Target, mitotic spindle assembly checkpoint protein MAD2B-like isoform X1 from Limulus polyphemus: MEVCKVAADIYSEFMEVAINIILYWRNVYPAGAFEKGKIYNIPVHIAVHPEVQSYIENCIKIIHKLIENNEVEQVVICIFDRTLKPIEQFIFDIKIPTIHTLDENNCFLDVELALRSFCLKIATFSGIIEPDPLAFCFAVQLHTKESTGAALAFNEDVADEKSPWIEADSEHVTVKGGVIVPLRAATTCLGKMQLYIIRTKKEG
Starting nanobody, numbered sequentially from its first residue: QVQLQESGGGLVQAGGSLRLSCAVSGITFSGLLLYWYRQAPGKQRELVAIIDFVGVARYADSAKGRFTISRDNTKNTVYLQMDNLKPEDTAVYYCNAAGSGADYWGQGTQVTVSS

This is the structural model for those sequences.
Amino acid sequence: MEVCKVAADIYSEFMEVAINIILYWRNVYPAGAFEKGKIYNIPVHIAVHPEVQSYIENCIKIIHKLIENNEVEQVVICIFDRTLKPIEQFIFDIKIPTIHTLDENNCFLDVELALRSFCLKIATFSGIIEPDPLAFCFAVQLHTKESTGAALAFNEDVADEKSPWIEADSEHVTVKGGVIVPLRAATTCLGKMQLYIIRTKKEG
Amino acid sequence: QVQLQESGGGLVQAGGSLRLSCAVSGITFSGLLLYWYRQAPGKQRELVAIIDFVGVARYADSAKGRFTISRDNTKNTVYLQMDNLKPEDTAVYYCNAAGSGADYWGQGTQVTVSS
Repeated sequence: MEVCKVAADIYSEFMEVAINIILYWRNVYPAGAFEKGKIYNIPVHIAVHPEVQSYIENCIKIIHKLIENNEVEQVVICIFDRTLKPIEQFIFDIKIPTIHTLDENNCFLDVELALRSFCLKIATFSGIIEPDPLAFCFAVQLHTKESTGAALAFNEDVADEKSPWIEADSEHVTVKGGVIVPLRAATTCLGKMQLYIIRTKKEG
Repeated sequence: QVQLQESGGGLVQAGGSLRLSCAVSGITFSGLLLYWYRQAPGKQRELVAIIDFVGVARYADSAKGRFTISRDNTKNTVYLQMDNLKPEDTAVYYCNAAGSGADYWGQGTQVTVSS
């Protein structure tokens, strides 16, 4: 079974859950805009606003294709204030093995436990570091390996369906003067994932 | 050159409806935060509604339940549907966009609600 195909299914499902959890715990939308669900055997919160659901779904389709083609490097959830200044970024670094076949029966249990731990860490972090009261909206930003060049959905769009996001390289989209907070890293049969946050430095 | 052009204002009887439009050009529309403000004679400009680039709307208390903001990224246009209009809604309505660290305003469109 091809690793990139399996990773695309599993990681894209995880990214959908993770985006929703981030939106909830970081107060991007009010708590009443979410309903409870259960994923990875833990309670989670899922946005109910149709426009948010549609945006996330479109992002996930693109993420799935990029992972399937082994082209993803980072998935970034960027939180902005009302003036579109970035104030907090959740950065998922993803590395998938280049050539690998899955022949281990218990690989998926380890993957599920790792993905659950990322979700729990986001919630735990929010109990330690309060969400910024200026949090207003969000975008998903994708960083890819540049070898294929222009496969990105965001090219001045031309009326494609509703997948606007800001393409970025590491230099242009970082929260300026930000503090890096590592949250979790895991290695599984589907590769390596690392989550860290860059946030606006508070005075003091 | 960024341009915001409002339309759809006019005279309407109390209880009636109007739909304002704001066409945006010269900037990538899908990445904008979009606002409607209004200013009545002798009063300060006040926020009416906001819509973010994923389509989530937020409203001032005076607009909740009567006004609806929406956006159409294929037409580069933001709308304000105003229902059950009252004389106190009489004002110049302004379209406003925030993006790329800058703030852009339209010239305004007059809405007059007669009793």
Every structure, contact and ranking described here is a computed prediction, not a laboratory measurement.

The first variant carries two mutations, G31N in CDR1 and G99T in CDR3, and its predicted binding is improved over the starting design. Both glycines only graze the target's L84. N31 now hydrogen-bonds to the target's W165 and lies against it, while T99 makes just light contact with T83 and L84. A polar side chain where there was none probably helps at position 31, though the two mutations are not tested apart. Both are carried forward.

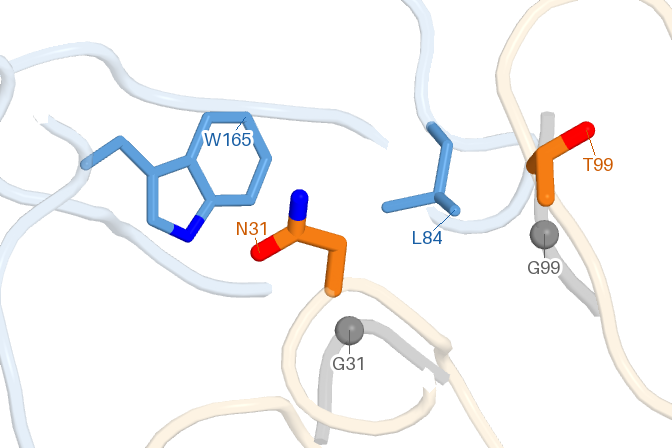
G31N and G99T on the nanobody, old side chains in gray and new ones in orange, with the target's L84 and W165 in blue. Here and below, any dashes link polar atoms that lie close in one sampled model; the description keeps to bonds found in a majority of the models.

The next variant combines F53M and R58F, both in CDR2, and it is predicted to bind far worse than the best design so far, which is kept. Before the change, F53 sits among the target's F80, L84, C137, A139 and W165, and R58 hydrogen-bonds to the backbone of F136 while resting on its side chain. The model finds no reliable placement for the variant, so its new contacts can't be read. Losing the arginine's charge and hydrogen bond is a likely factor, but F53M may contribute too.

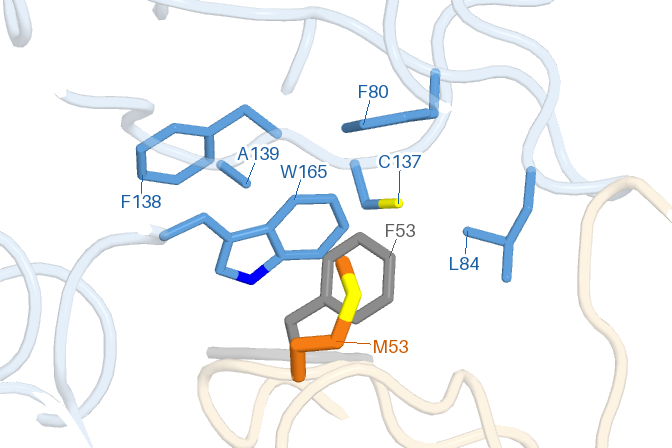
F53M laid onto the earlier design's pose, with the target's F80, L84, C137, F138, A139 and W165.

I50M in CDR2 and T99N in CDR3 come together in the following variant, which comes out behind the best design so far in the prediction; neither is kept. M50 still rests on the target's F136, as I50 does, and N99 touches T83 and L84 as lightly as T99. The differences lie nearby: F53 loses its contact with the target's C137, and V54 loses E51. Perhaps the longer, more flexible methionine disturbs its neighbors, but the contacts don't settle which mutation is responsible.

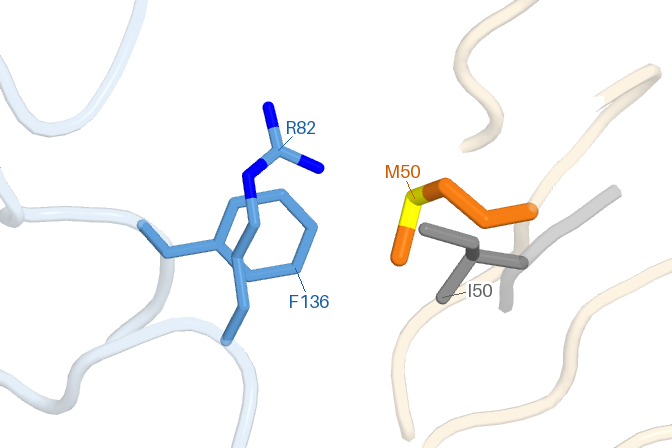
I50M on the nanobody, beside the target's R82 and F136.

With L33F in CDR1 and R58K in CDR2, the modelled interaction gets much weaker, and the best design so far stays in place. There, L33 lies against the target's L84 and F136, and R58 holds the backbone of F136 through a hydrogen bond. The variant has no trustworthy modelled pose. Phenylalanine is bulkier than leucine and may not fit at position 33, while lysine keeps arginine's positive charge but not its shape. The pair can't be untangled.

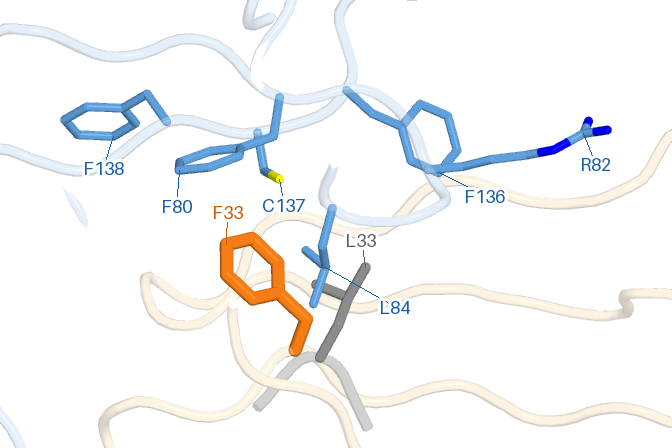
L33F on the nanobody, near the target's F80, R82, L84, F136, C137 and F138.

V54N, a single CDR2 mutation, leaves predicted binding far worse than that of the best design so far, so valine remains. V54 nestles against the target's helix residues E51, V52 and Y55 and the strand residue F138. With asparagine there, the model no longer gives a dependable pose. Since this mutation stands alone, the loss can be assigned to it: a polar side chain probably suits this largely nonpolar spot poorly.

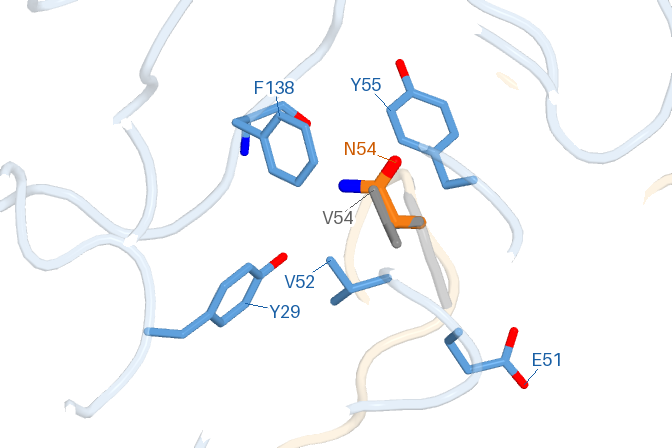
V54N laid onto the earlier design's pose, with the target's Y29, E51, V52, Y55 and F138.

A98V, a single mutation in CDR3, is predicted to bind better than the best design so far and is carried forward. A98 makes only slight contact with the target's L84; V98 settles against T83, in a loop of the target. The larger nonpolar side chain likely fills space that alanine leaves open.

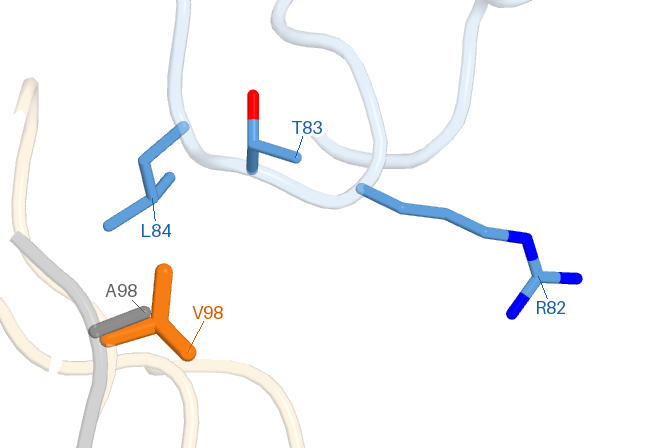
A98V on the nanobody, facing the target's R82, T83 and L84.

G55R, in CDR2, leaves predicted binding essentially unchanged, so the best design so far keeps its glycine. This is despite a busier interface: R55 lies against the target's E51 and forms a salt bridge with E156, while the binder's S30 and N73 gain hydrogen bonds to N155 and D157. In exchange, the binder's F53 loses its contact with the target's W165. That loss may offset the gains, but the contacts alone don't explain the result.

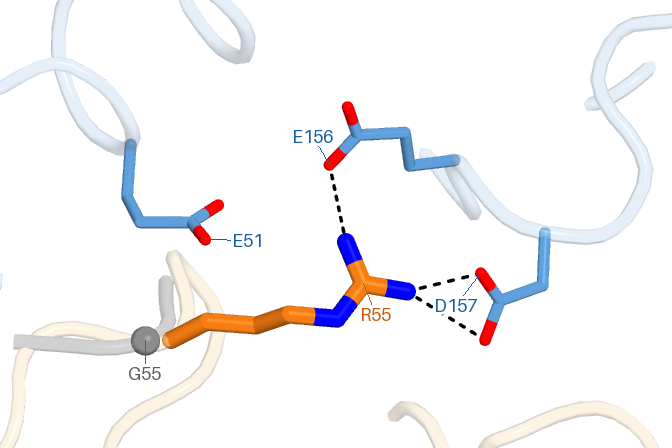
G55R on the nanobody, near the target's E51, E156 and D157.

V54S returns to CDR2 position 54, and the modelled interaction becomes far weaker; the best design so far is unchanged. V54 lies against the target's V52, Y55 and F138, and the serine variant gets no confident placement. Serine is smaller than valine and polar, so it probably gives up nonpolar contact here, in line with the result for asparagine.

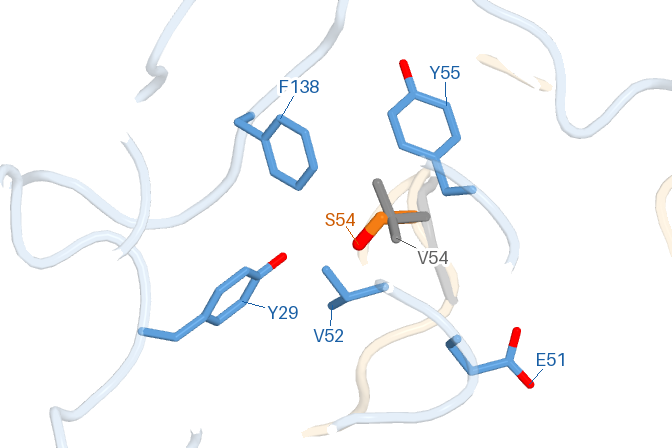
V54S laid onto the earlier design's pose, with the target's Y29, E51, V52, Y55 and F138.

V54P in CDR2 is paired with T99I in CDR3, and this variant falls behind the best design so far in the prediction, so neither mutation is kept. P54 still touches the target's Y55 and F138, and its backbone hydrogen-bonds to K162, but the contact with V52 is gone. I99 touches T83 and L84 no more firmly than T99. Elsewhere, the binder's L33 loses its contact with the target's R82. The lost nonpolar contact at V52 may matter, though the pair leaves the cause open.

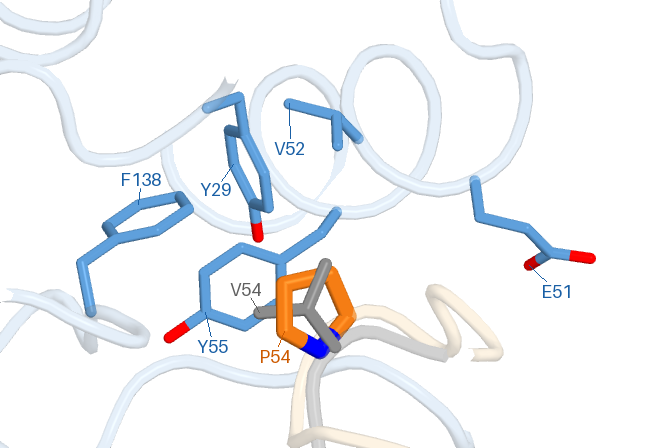
V54P on the nanobody, with the target's Y29, E51, V52, Y55 and F138.

V56E, alone in CDR2, is predicted to bind far worse, and the best design so far retains its valine. V56 lies against the target's loop residues Y29 and H49. No reliable pose emerges with glutamate, so any replacement contacts are unknown. Putting a negative charge where a nonpolar side chain had been is the probable problem.

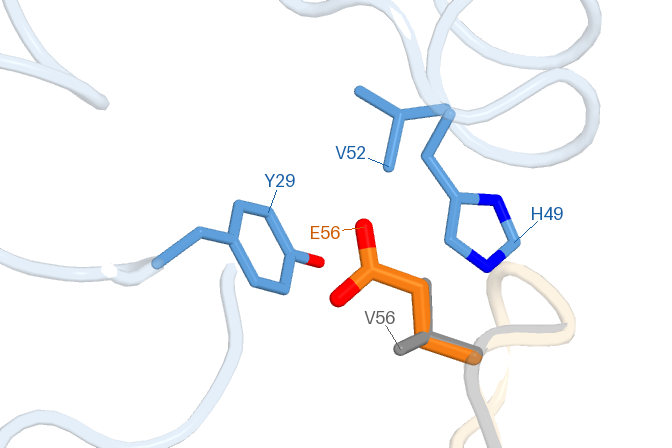
V56E laid onto the earlier design's pose, with the target's Y29, H49 and V52.

F53L and V54P, neighbors in CDR2, are changed together, and predicted binding is greatly improved; this variant becomes the best design so far. F53 reaches the target's F80, L84, C137, F138, A139 and W165, whereas L53 keeps only L84. P54 stays against Y55 and F138 but gives up V52. Fewer contacts accompany a much better ranking, so the contact list doesn't explain the gain. One possibility is that the smaller leucine fits better beside proline, but neither mutation can take the credit alone.

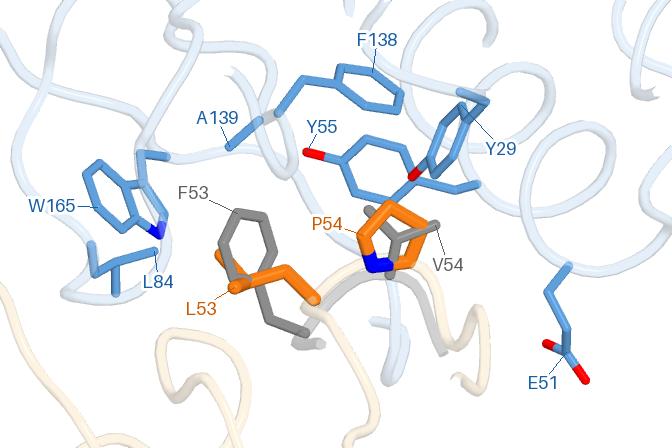
F53L and V54P on the nanobody, with the target's Y29, E51, Y55, L84, F138, A139 and W165.

P54N in CDR2 and S100F in CDR3 make up the next variant, whose predicted binding is far worse than that of the best design so far; both are dropped. P54 rests on the target's Y55 and F138, while S100 just brushes L84 and P86. The variant's pose is too uncertain to interpret. Polar asparagine again replaces a nonpolar residue at position 54, a plausible cause, yet the much larger F100 could also be at fault.

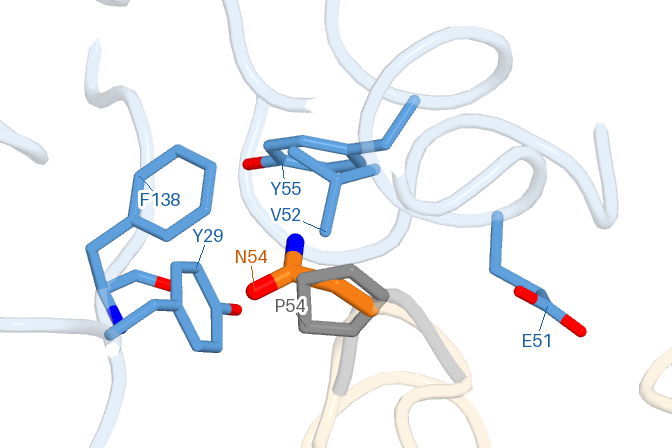
P54N on the nanobody, with the target's Y29, E51, V52, Y55 and F138.

L53P is a lone mutation in CDR2, and it makes the modelled interaction much weaker, so leucine stays in the best design so far. L53 lies firmly against the target's L84; P53 makes only glancing contact with L84, C137 and F138. The binder's N73, in the framework, also loses its hydrogen bond to the backbone of the target's E161. Proline is smaller and more rigid than leucine, which may explain the poorer contact.

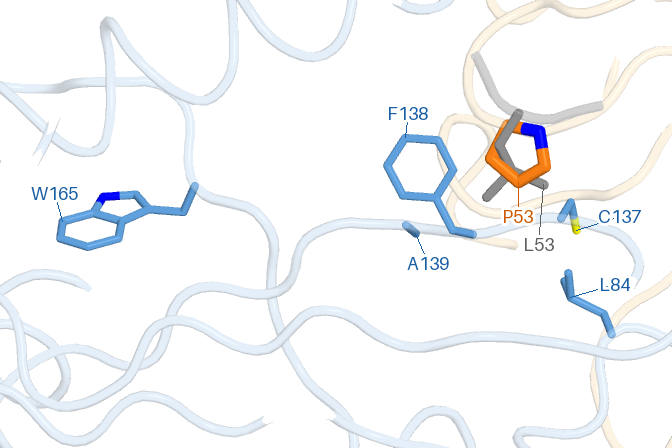
L53P on the nanobody, with the target's L84, C137, F138, A139 and W165.

T99I, now on its own in CDR3, gives about the same predicted binding, and the best design so far keeps threonine. I99 lies more closely against the target's L84 than T99 does. The binder's L53 also gains contact with W165, and S100 gains a backbone-to-backbone hydrogen bond with L84. These additions bring no predicted benefit, and the contacts don't say why.

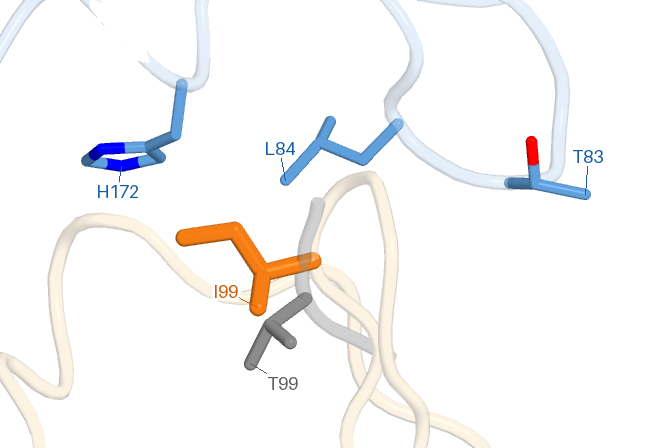
T99I on the nanobody, near the target's T83, L84 and H172.

L53V in CDR2 joins T99M in CDR3, and the pair is predicted to bind worse than the best design so far, which carries on unaltered. V53 lies against the target's Y55 instead of L84, while M99 touches T83 and L84 as lightly as T99. Valine is shorter than leucine, which may cost it the L84 contact, but M99 could share the blame.

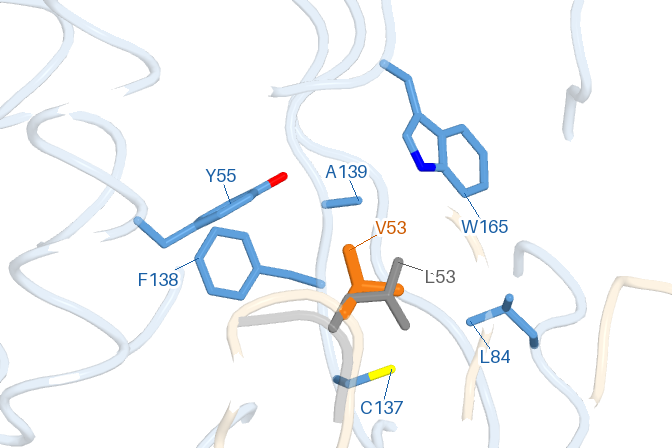
L53V on the nanobody, with the target's Y55, L84, C137, F138, A139 and W165.

N31L in CDR1 and G55W in CDR2 are introduced together, and predicted binding drops sharply; the best design so far is retained. L31 loses the hydrogen bond to the target's W165 and sits against I166 instead. W55, despite its size, makes only faint contact with E51 and Y55. The whole binder is placed differently, and N73 loses its hold on E161. Leucine can't replace asparagine's side-chain hydrogen bond, and bulky tryptophan may crowd the interface, but the two effects aren't separated.

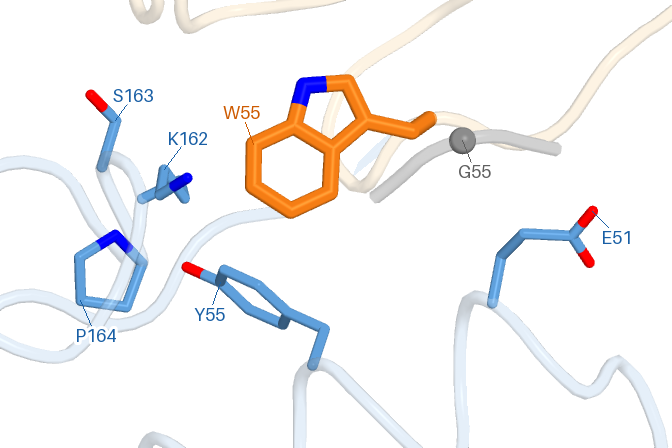
G55W on the nanobody, with the target's E51, Y55, K162, S163 and P164.

L53F and P54L, side by side in CDR2, produce a variant predicted to bind far worse, so leucine and proline both stay in the best design so far. F53 regains broad contact with the target's F80, L84, C137, F138 and A139, and L54 still reaches Y55 and F138. Meanwhile, the binder's D52 loses its hydrogen bond to Y29, and N73 loses both its hydrogen bond to E161 and its contact there. The added bulk may come at the expense of these polar contacts.

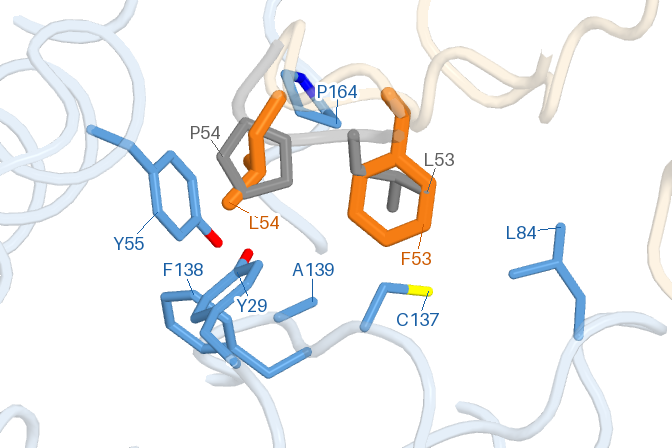
L53F and P54L on the nanobody, with the target's Y29, Y55, L84, C137, F138, A139 and P164.

L33R and Y35T, both in CDR1, come out far behind the best design so far in the prediction, and neither is adopted. L33 spans the target's R82, L84 and F136, but R33 keeps only L84. Y35 hydrogen-bonds to the backbone of R82, and T35 makes no lasting contact. The binder also shifts on the target. A positive charge near the target's R82 is probably unfavorable, and threonine is much shorter than tyrosine; either could contribute.

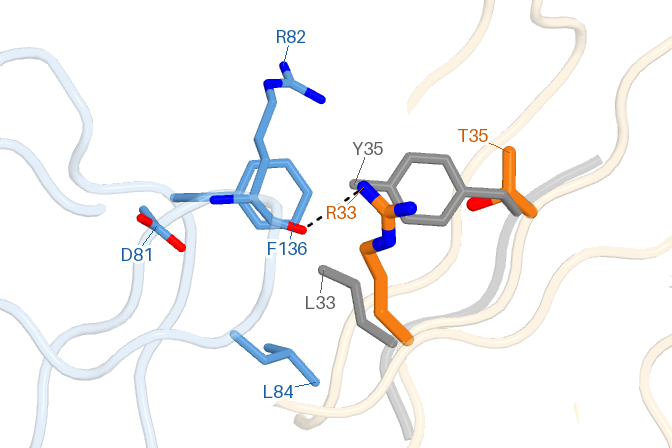
L33R and Y35T on the nanobody, with the target's D81, R82, L84 and F136.

The overall best is therefore the variant that introduced F53L and V54P, which also carries G31N, G99T and A98V. It is predicted to bind far better than the starting design.

Best design: QVQLQESGGGLVQAGGSLRLSCAVSGITFSNLLLYWYRQAPGKQRELVAIIDLPGVARYADSAKGRFTISRDNTKNTVYLQMDNLKPEDTAVYYCNAVTSGADYWGQGTQVTVSS

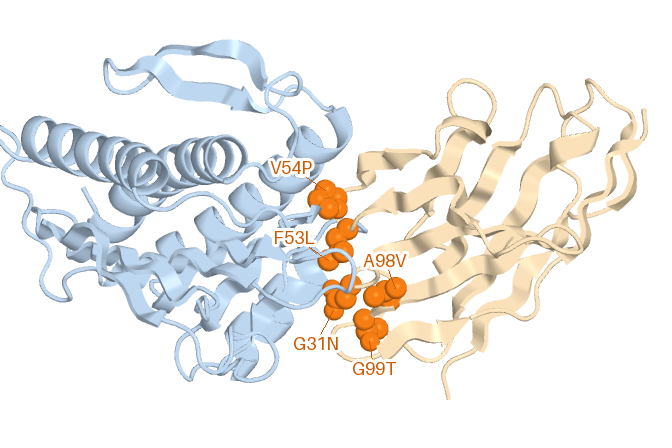
The whole complex, with the target in pale blue, the nanobody in pale orange and the side chains that differ from the start as orange spheres.

What the predictions favor against this target is a mostly nonpolar CDR2 surface, held in place by a few polar contacts. Position 54 needs a nonpolar side chain facing Y55 and F138: asparagine and serine each fail alone in place of valine. Proline does well there only alongside L53, and the benefit belongs to the pair. With P54 present, leucine is the best choice seen at 53; proline is clearly worse on its own, while valine and phenylalanine fall behind in variants that also change another position.

Keep V56 against Y29 and H49, and avoid a negative charge there. I50 and L33 suit the nonpolar surface around F136, though their replacements were only tried in pairs. The same caution applies to R58 and Y35, whose side chains hydrogen-bond to the backbones of F136 and R82, and to N31, which hydrogen-bonds to W165. Preserving all three is the safer choice.

In CDR3, V98 is favored over alanine for its contact with T83, whereas position 99 tolerates threonine or isoleucine about equally. Position 55 accepts arginine without predicted gain, so glycine is sufficient. Above all, more contacts don't guarantee a better prediction: trading F53 for leucine, together with V54P, shrinks the contact list yet gives a large predicted improvement.